# Tuning a minibinder for an Asgard thioredoxin-like protein

The target is a thioredoxin-like fold domain-containing protein from the Asgard group.

Target sequence: MKLKIFTKVDCPNCPLAKALGKKFETNGTAVEWYDLDEEEGLMEAVYHDVLSTPSLLVFTENDTLAKAWHGKVPEENELKKALKIEE

Starting binder: SLSPEEEQYYKMIFEILMNLARNGGIKSVKSLDILHRSLVVIIKKIPELAREGVSGFQVLLKKVKDPEELREAIKEKIEILKRLAQ

Predicted complex (target, then binder):
């Protein structure tokens, strides 16, 4: 499972998404960070139809989208469940 | 279907990404693939942009002199965009 996090400047809820993503990254989750103020981040956002920030997208090992939160930050337990971290 | 606001937003993004191509800012096959897939997503929403995609990648091909692998990849992407422009 892999987590893609989309943020930008002037985004009120992006600090919360960054804090949550950093927690999971520190605990061993593969996290990719995309800044919509940069062309490369914008390209990834377009590819996944991300129109708002923050957005958090969970992908399987086969690069299939398993779960998405657009324009909002999930509860930690929701994200754990989507990433299949719980026993 | 797109709202007028969504359509203008995607057109703006398309132009930003096309300027990256026209300015010769693509230096690897990987970067080309990422740019191309994003442009194709927008073209599928707004098919009228396909001709601009072809034109911009033809400009890119004229500016990219090496490596040959990258030039061949650009040619392949042009052919894909031409099919979308039909």

Every structure and effect here is computed rather than measured, with outcomes drawn from comparing predicted interfaces.

## Trial 1: Arg37Val + Ser38Tyr

Problem: Suppose Arg37Val + Ser38Tyr enters the starting binder, our first baseline. What happens to binding?

Solution: It is predicted to weaken. On the binder's second helix, Arg37 forms a salt bridge with target Glu44 and rests against Tyr47, while Ser38 hydrogen-bonds to the backbone of target Met43. The variant has no reliable bound position. Lost charge or crowding by tyrosine could be responsible.

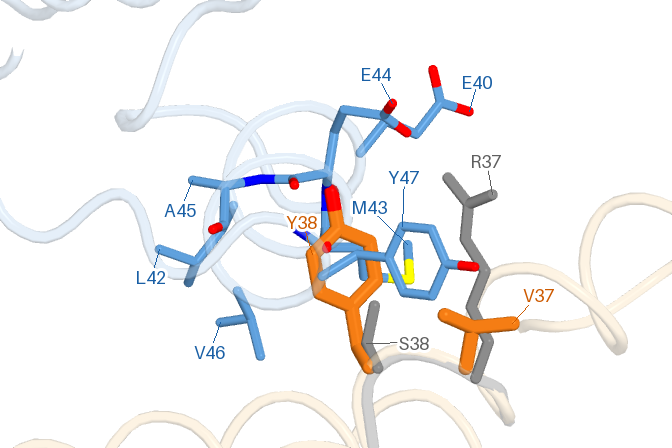
Arg37Val + Ser38Tyr overlaid on the baseline pose near target Met43, Glu44 and Tyr47, with old side chains gray, new ones orange and target residues blue. Throughout, dashed lines are the polar contacts of just the one model drawn; the text goes by what most predictions agree on, which may be fewer bonds.

## Trial 2: Lys45Arg

Problem: Compared with the baseline, does Lys45Arg improve binding?

Solution: No, predicted binding declines. Lys45, on the binder's second helix, pairs with Asp49 in a target loop. Arginine keeps the positive charge, yet the complex becomes uncertain, suggesting that side-chain length or shape also matters.

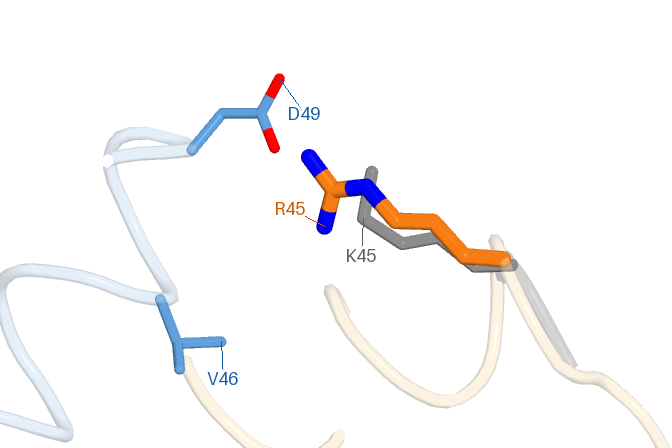
Lys45Arg beside target Val46 and Asp49.

## Trial 3: Leu17Gly + Arg37Glu + Lys45Glu

Problem: Does Leu17Gly + Arg37Glu + Lys45Glu weaken or strengthen binding?

Solution: It weakens modelled binding, and no dependable pose emerges. Glycine removes a first-helix side chain that touches target Met43. The glutamates put negative charge where the baseline pairs with target Glu44 and Asp49, so repulsion may contribute.

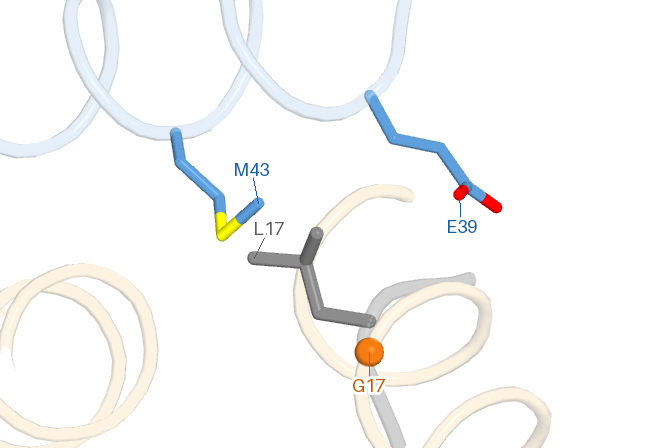
Leu17Gly overlaid on the baseline pose near target Glu39 and Met43.

## Trial 4: Leu17Ile

Problem: Weaker or stronger: the binder with Leu17Ile?

Solution: Neither, by prediction, so the baseline stays. Isoleucine meets target Met43 just as leucine does, and either hydrophobic shape seems acceptable. Elsewhere, binder Ile13 gains contact with that methionine, while binder Val41 loses touch with target Val46.

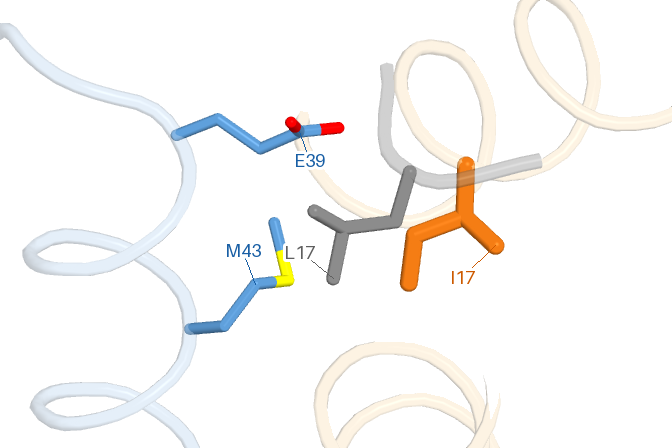
Leu17Ile beside target Glu39 and Met43.

## Trial 5: Leu20Arg + Gly25Glu + Ser38Ala

Problem: Would Leu20Arg + Gly25Glu + Ser38Ala be a gain or a loss?

Solution: Neither one is predicted, and the baseline stands. Binder Leu20 leans on target Glu39, whereas arginine forms salt bridges with Glu39 and Glu40. However, the binder's new loop residue Glu25 brings a like charge near target Glu39, and binder Arg37 trades its salt bridge for a hydrogen bond to target Tyr47. Alanine keeps serine's packing without its hydrogen bond. These effects may cancel.

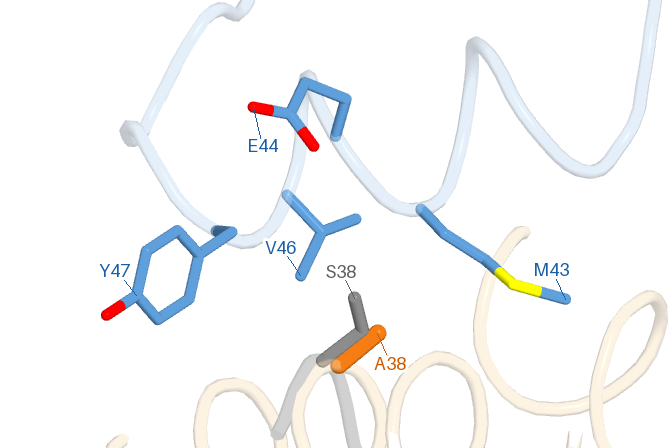
Ser38Ala beside target Met43, Glu44, Val46 and Tyr47.

## Trial 6: Ile13Val + Ser38Ala

Problem: Suppose the binder receives Ile13Val + Ser38Ala. How does binding respond?

Solution: It is expected to improve, and this pair enters the baseline. On the binder's first helix, Ile13 touches target Leu42 and Val46, while valine keeps only Leu42. Binder Ala38 still nestles against target Met43 and Val46, without the hydrogen bond. The contacts do not explain the gain. Small nonpolar side chains may sit better against this hydrophobic helix face, but neither substitution can be credited alone.

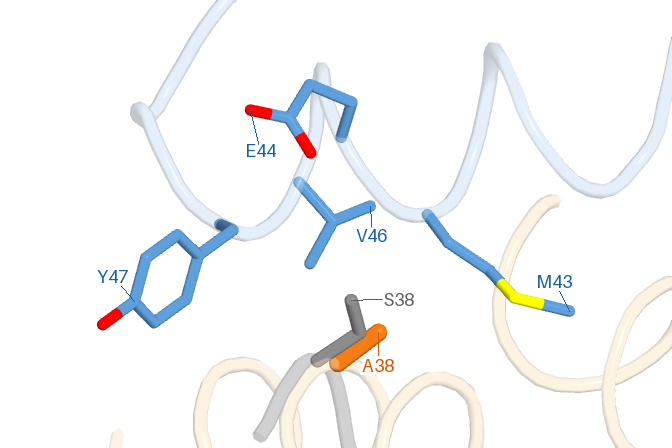
Ser38Ala with target Met43, Glu44, Val46 and Tyr47.

## Trial 7: Glu6Tyr + Leu17Met + Leu35Ile

Problem: Does the Glu6Tyr + Leu17Met + Leu35Ile version bind better than the baseline?

Solution: No, computed binding declines. In the baseline, Glu6 touches target Leu51, and binder Leu17 and Leu35 both meet target Met43. The variant cannot be placed with confidence. Altered packing around the methionine is one possible cause.

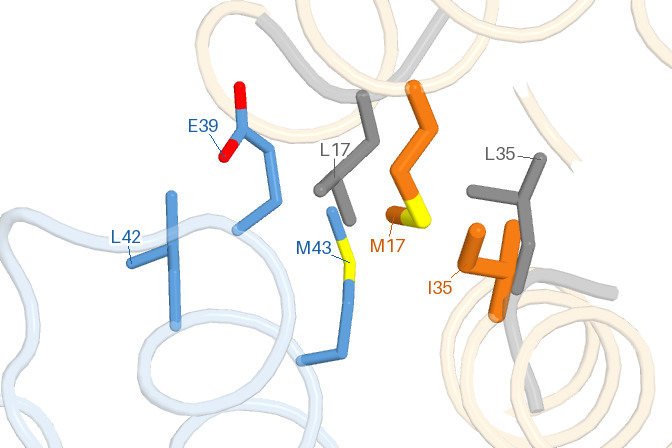
Leu17Met + Leu35Ile near target Glu39, Leu42 and Met43.

## Trial 8: Tyr9Leu + Tyr10Leu + Leu17Tyr

Problem: Does Tyr9Leu + Tyr10Leu + Leu17Tyr strengthen or weaken binding?

Solution: It greatly weakens predicted binding, leaving the pose unresolved. The binder's first-helix tyrosines cover target Leu51, and Tyr10 also hydrogen-bonds to target Asp49. Leucines offer neither rings nor hydroxyls, and a tyrosine at position 17 may crowd target Met43.

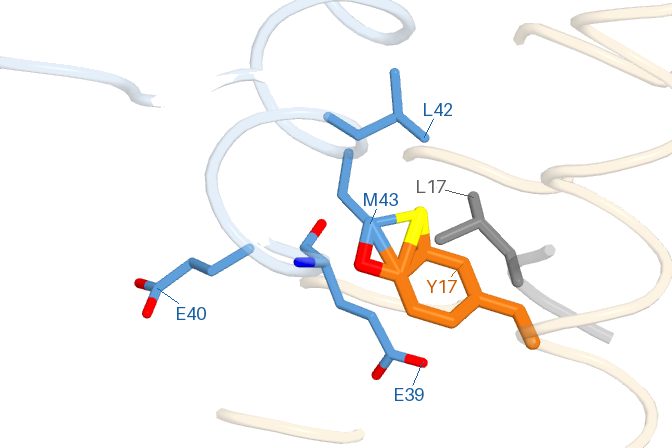
Leu17Tyr near target Glu39, Glu40, Leu42 and Met43.

## Trial 9: Gly56Ala

Problem: Is the binder weaker or stronger with Gly56Ala?

Solution: Neither, as predicted binding is about level, so glycine stays. This third-helix position makes no consistent target contact with either residue, which probably explains the indifference.

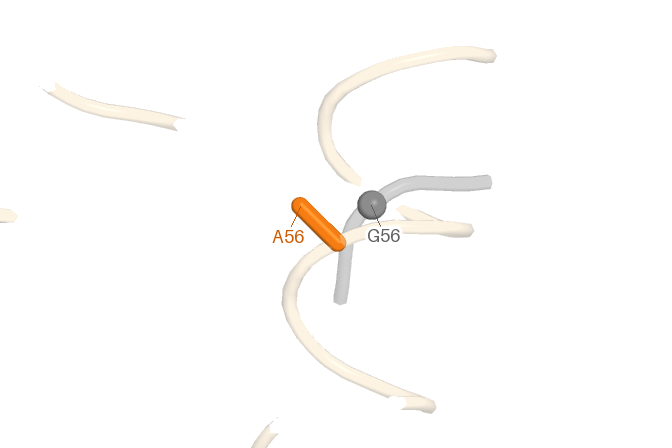
Gly56Ala, with no target residue close enough to draw.

## Trial 10: Tyr9Leu + Tyr10Ala

Problem: Is Tyr9Leu + Tyr10Ala a gain or a loss for binding?

Solution: A large predicted loss, with no trustworthy complex. The rings against target Leu51 disappear again, along with the hydroxyl that reaches Asp49. Binder Leu17 is untouched this time, so replacing the tyrosine pair is damaging in itself, though their separate contributions remain unknown.

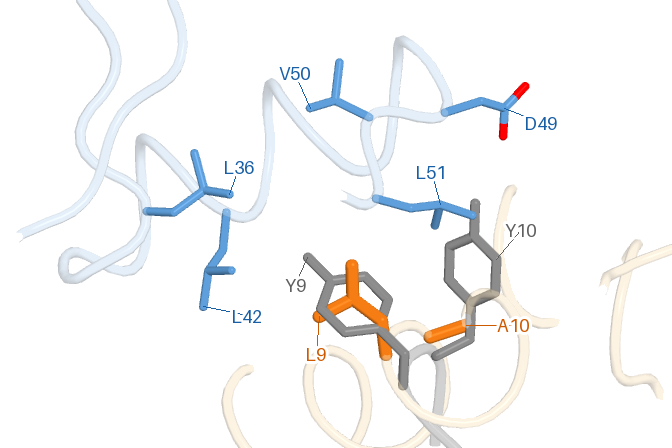
Tyr9Leu + Tyr10Ala overlaid on the baseline pose near target Leu42, Asp49 and Leu51.

## Trial 11: Val13Asp + Ile34Tyr

Problem: Suppose Val13Asp + Ile34Tyr is introduced. What becomes of binding?

Solution: It is predicted to weaken sharply. Binder Val13 contacts target Leu42, and second-helix Ile34 contacts target Met43, whereas the variant's placement is uncertain. Burying aspartate against a hydrophobic surface is generally costly, and tyrosine may be too bulky beside the methionine.

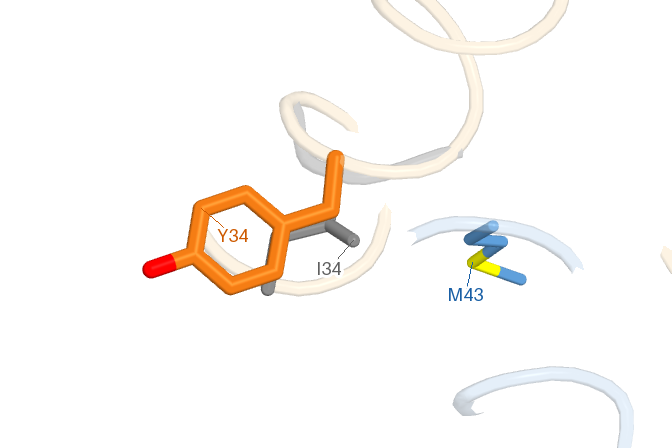
Ile34Tyr overlaid on the baseline pose beside target Met43.

## Trial 12: Tyr9Ile + Ile34Val + Lys45Glu

Problem: Relative to the baseline, does Tyr9Ile + Ile34Val + Lys45Glu improve binding?

Solution: No, modelled binding falls steeply, with no convincing pose. The side chains that meet target Leu51 and Met43 both shrink, and the partner of target Asp49 turns negative. Lost packing and repulsion are both plausible causes.

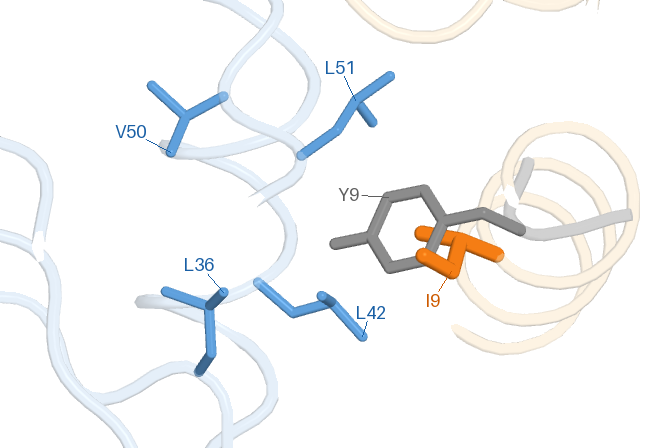
Tyr9Ile near target Leu36, Leu42, Val50 and Leu51.

## Trial 13: Arg37Trp

Problem: Does Arg37Trp weaken or strengthen binding?

Solution: It strongly weakens computed binding, and the binder's position becomes unclear. Tryptophan could in principle lie against target Tyr47 as arginine does, but it cannot form the salt bridge with Glu44. The site appears to prefer a flexible, positive side chain.

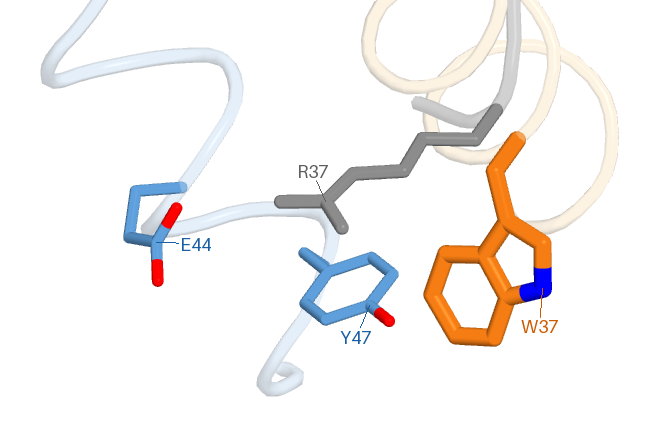
Arg37Trp beside target Glu44 and Tyr47.

## Trial 14: Val13Leu

Problem: Weaker or stronger: the Val13Leu binder?

Solution: Much weaker, by prediction. Valine fits against target Leu42, while leucine yields no reliable arrangement. The starting binder accommodates isoleucine, which is the same size as leucine, so shape may matter here: valine and isoleucine both branch next to the backbone, and leucine branches farther out.

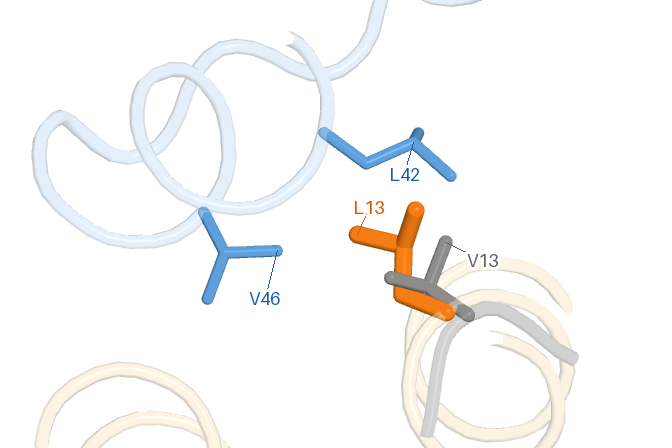
Val13Leu overlaid on the baseline pose near target Leu42 and Val46.

## Trial 15: Leu35Tyr

Problem: Would Leu35Tyr bring a gain or a loss?

Solution: A large predicted gain, and it joins the baseline. On the binder's second helix, leucine touches only target Met43, while tyrosine also reaches Glu39 and Glu40. A ring with a polar tip plausibly suits this border between hydrophobic and acidic surface.

Other contacts shift too. Binder Ser31 now hydrogen-bonds to target Glu40, and binder Tyr10 and Val13 reach target Val46 and Met43, respectively. Binder Ile16, Ile34 and Val41 lose some packing.

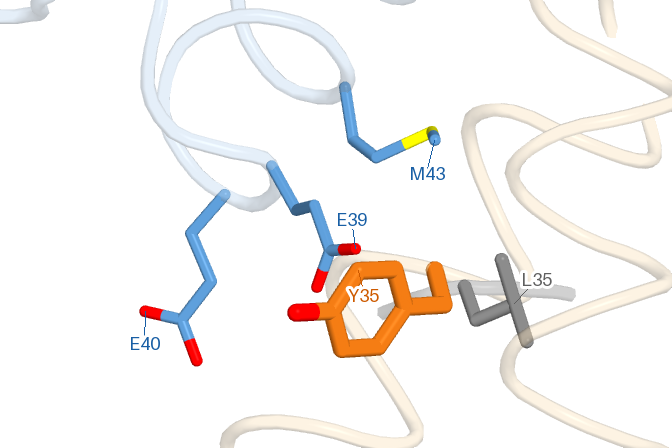
Leu35Tyr beside target Glu39, Glu40 and Met43.

## Trial 16: Leu17Ile + Leu20Lys + His36Phe

Problem: Suppose Leu17Ile + Leu20Lys + His36Phe is added. What happens to binding?

Solution: It is expected to improve, and all three substitutions are kept. Binder Lys20 turns a packing contact with target Glu39 into a salt bridge, Ile17 stays against target Met43, and second-helix Phe36, like histidine, makes no lasting contact. Target Glu39 also gains a hydrogen bond from binder Tyr35 and packing from Ile16, while binder Ile34 returns to target Met43.

The salt bridge may help, but it is not tested alone, and the earlier combination containing Leu20Arg brings no net gain.

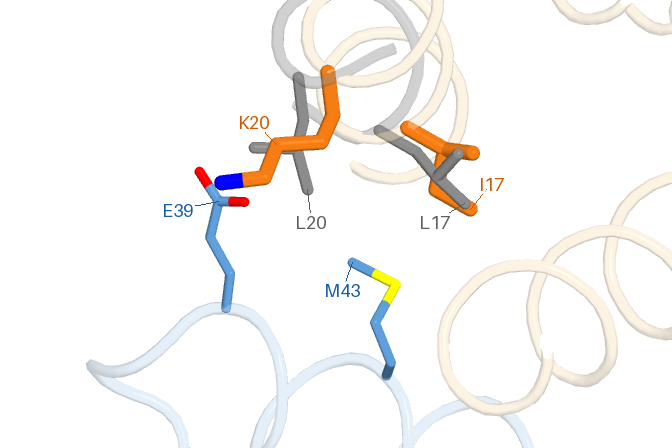
Leu17Ile + Leu20Lys beside target Glu39 and Met43.

## What this target wants

The best design carries Ile13Val + Leu17Ile + Leu20Lys + Leu35Tyr + His36Phe + Ser38Ala. Its modelled interface is confident, and its predicted binding is far better than the starting binder's.

Final sequence: SLSPEEEQYYKMVFEIIMNKARNGGIKSVKSLDIYFRALVVIIKKIPELAREGVSGFQVLLKKVKDPEELREAIKEKIEILKRLAQ

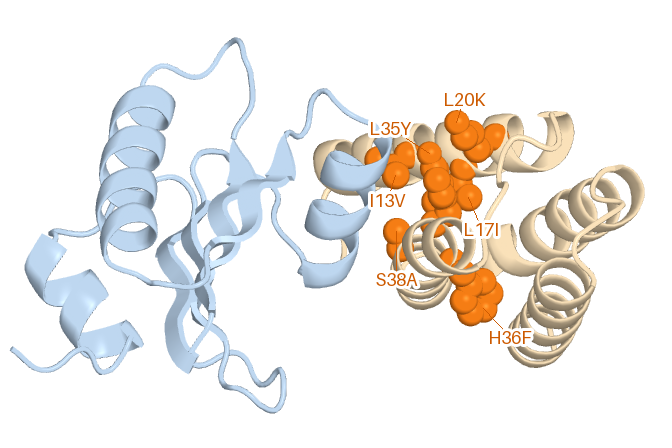
The final complex, with the target pale blue, the binder pale orange and side chains that differ from the start as orange spheres.

The predictions favor two binder helices covering target Leu42, Met43 and Val46 with compact nonpolar side chains: Val13, Ala38, Ile34, and leucine or isoleucine at 17. Aromatic residues flank this patch, with binder Tyr9 and Tyr10 over target Leu51, and binder Tyr35, the clearest single gain, reaching target Glu39 and Glu40.

They also favor positive partners for the target's acids: binder Arg37 for Glu44, Lys45 for Asp49 and, less certainly, Lys20 for Glu39. They argue against leucine at 13, tryptophan at 37, arginine at 45 and replacing the Tyr9 and Tyr10 pair. Acidic residues at binder positions 13, 37 and 45 also look unfavorable, although that evidence comes only from combined substitutions.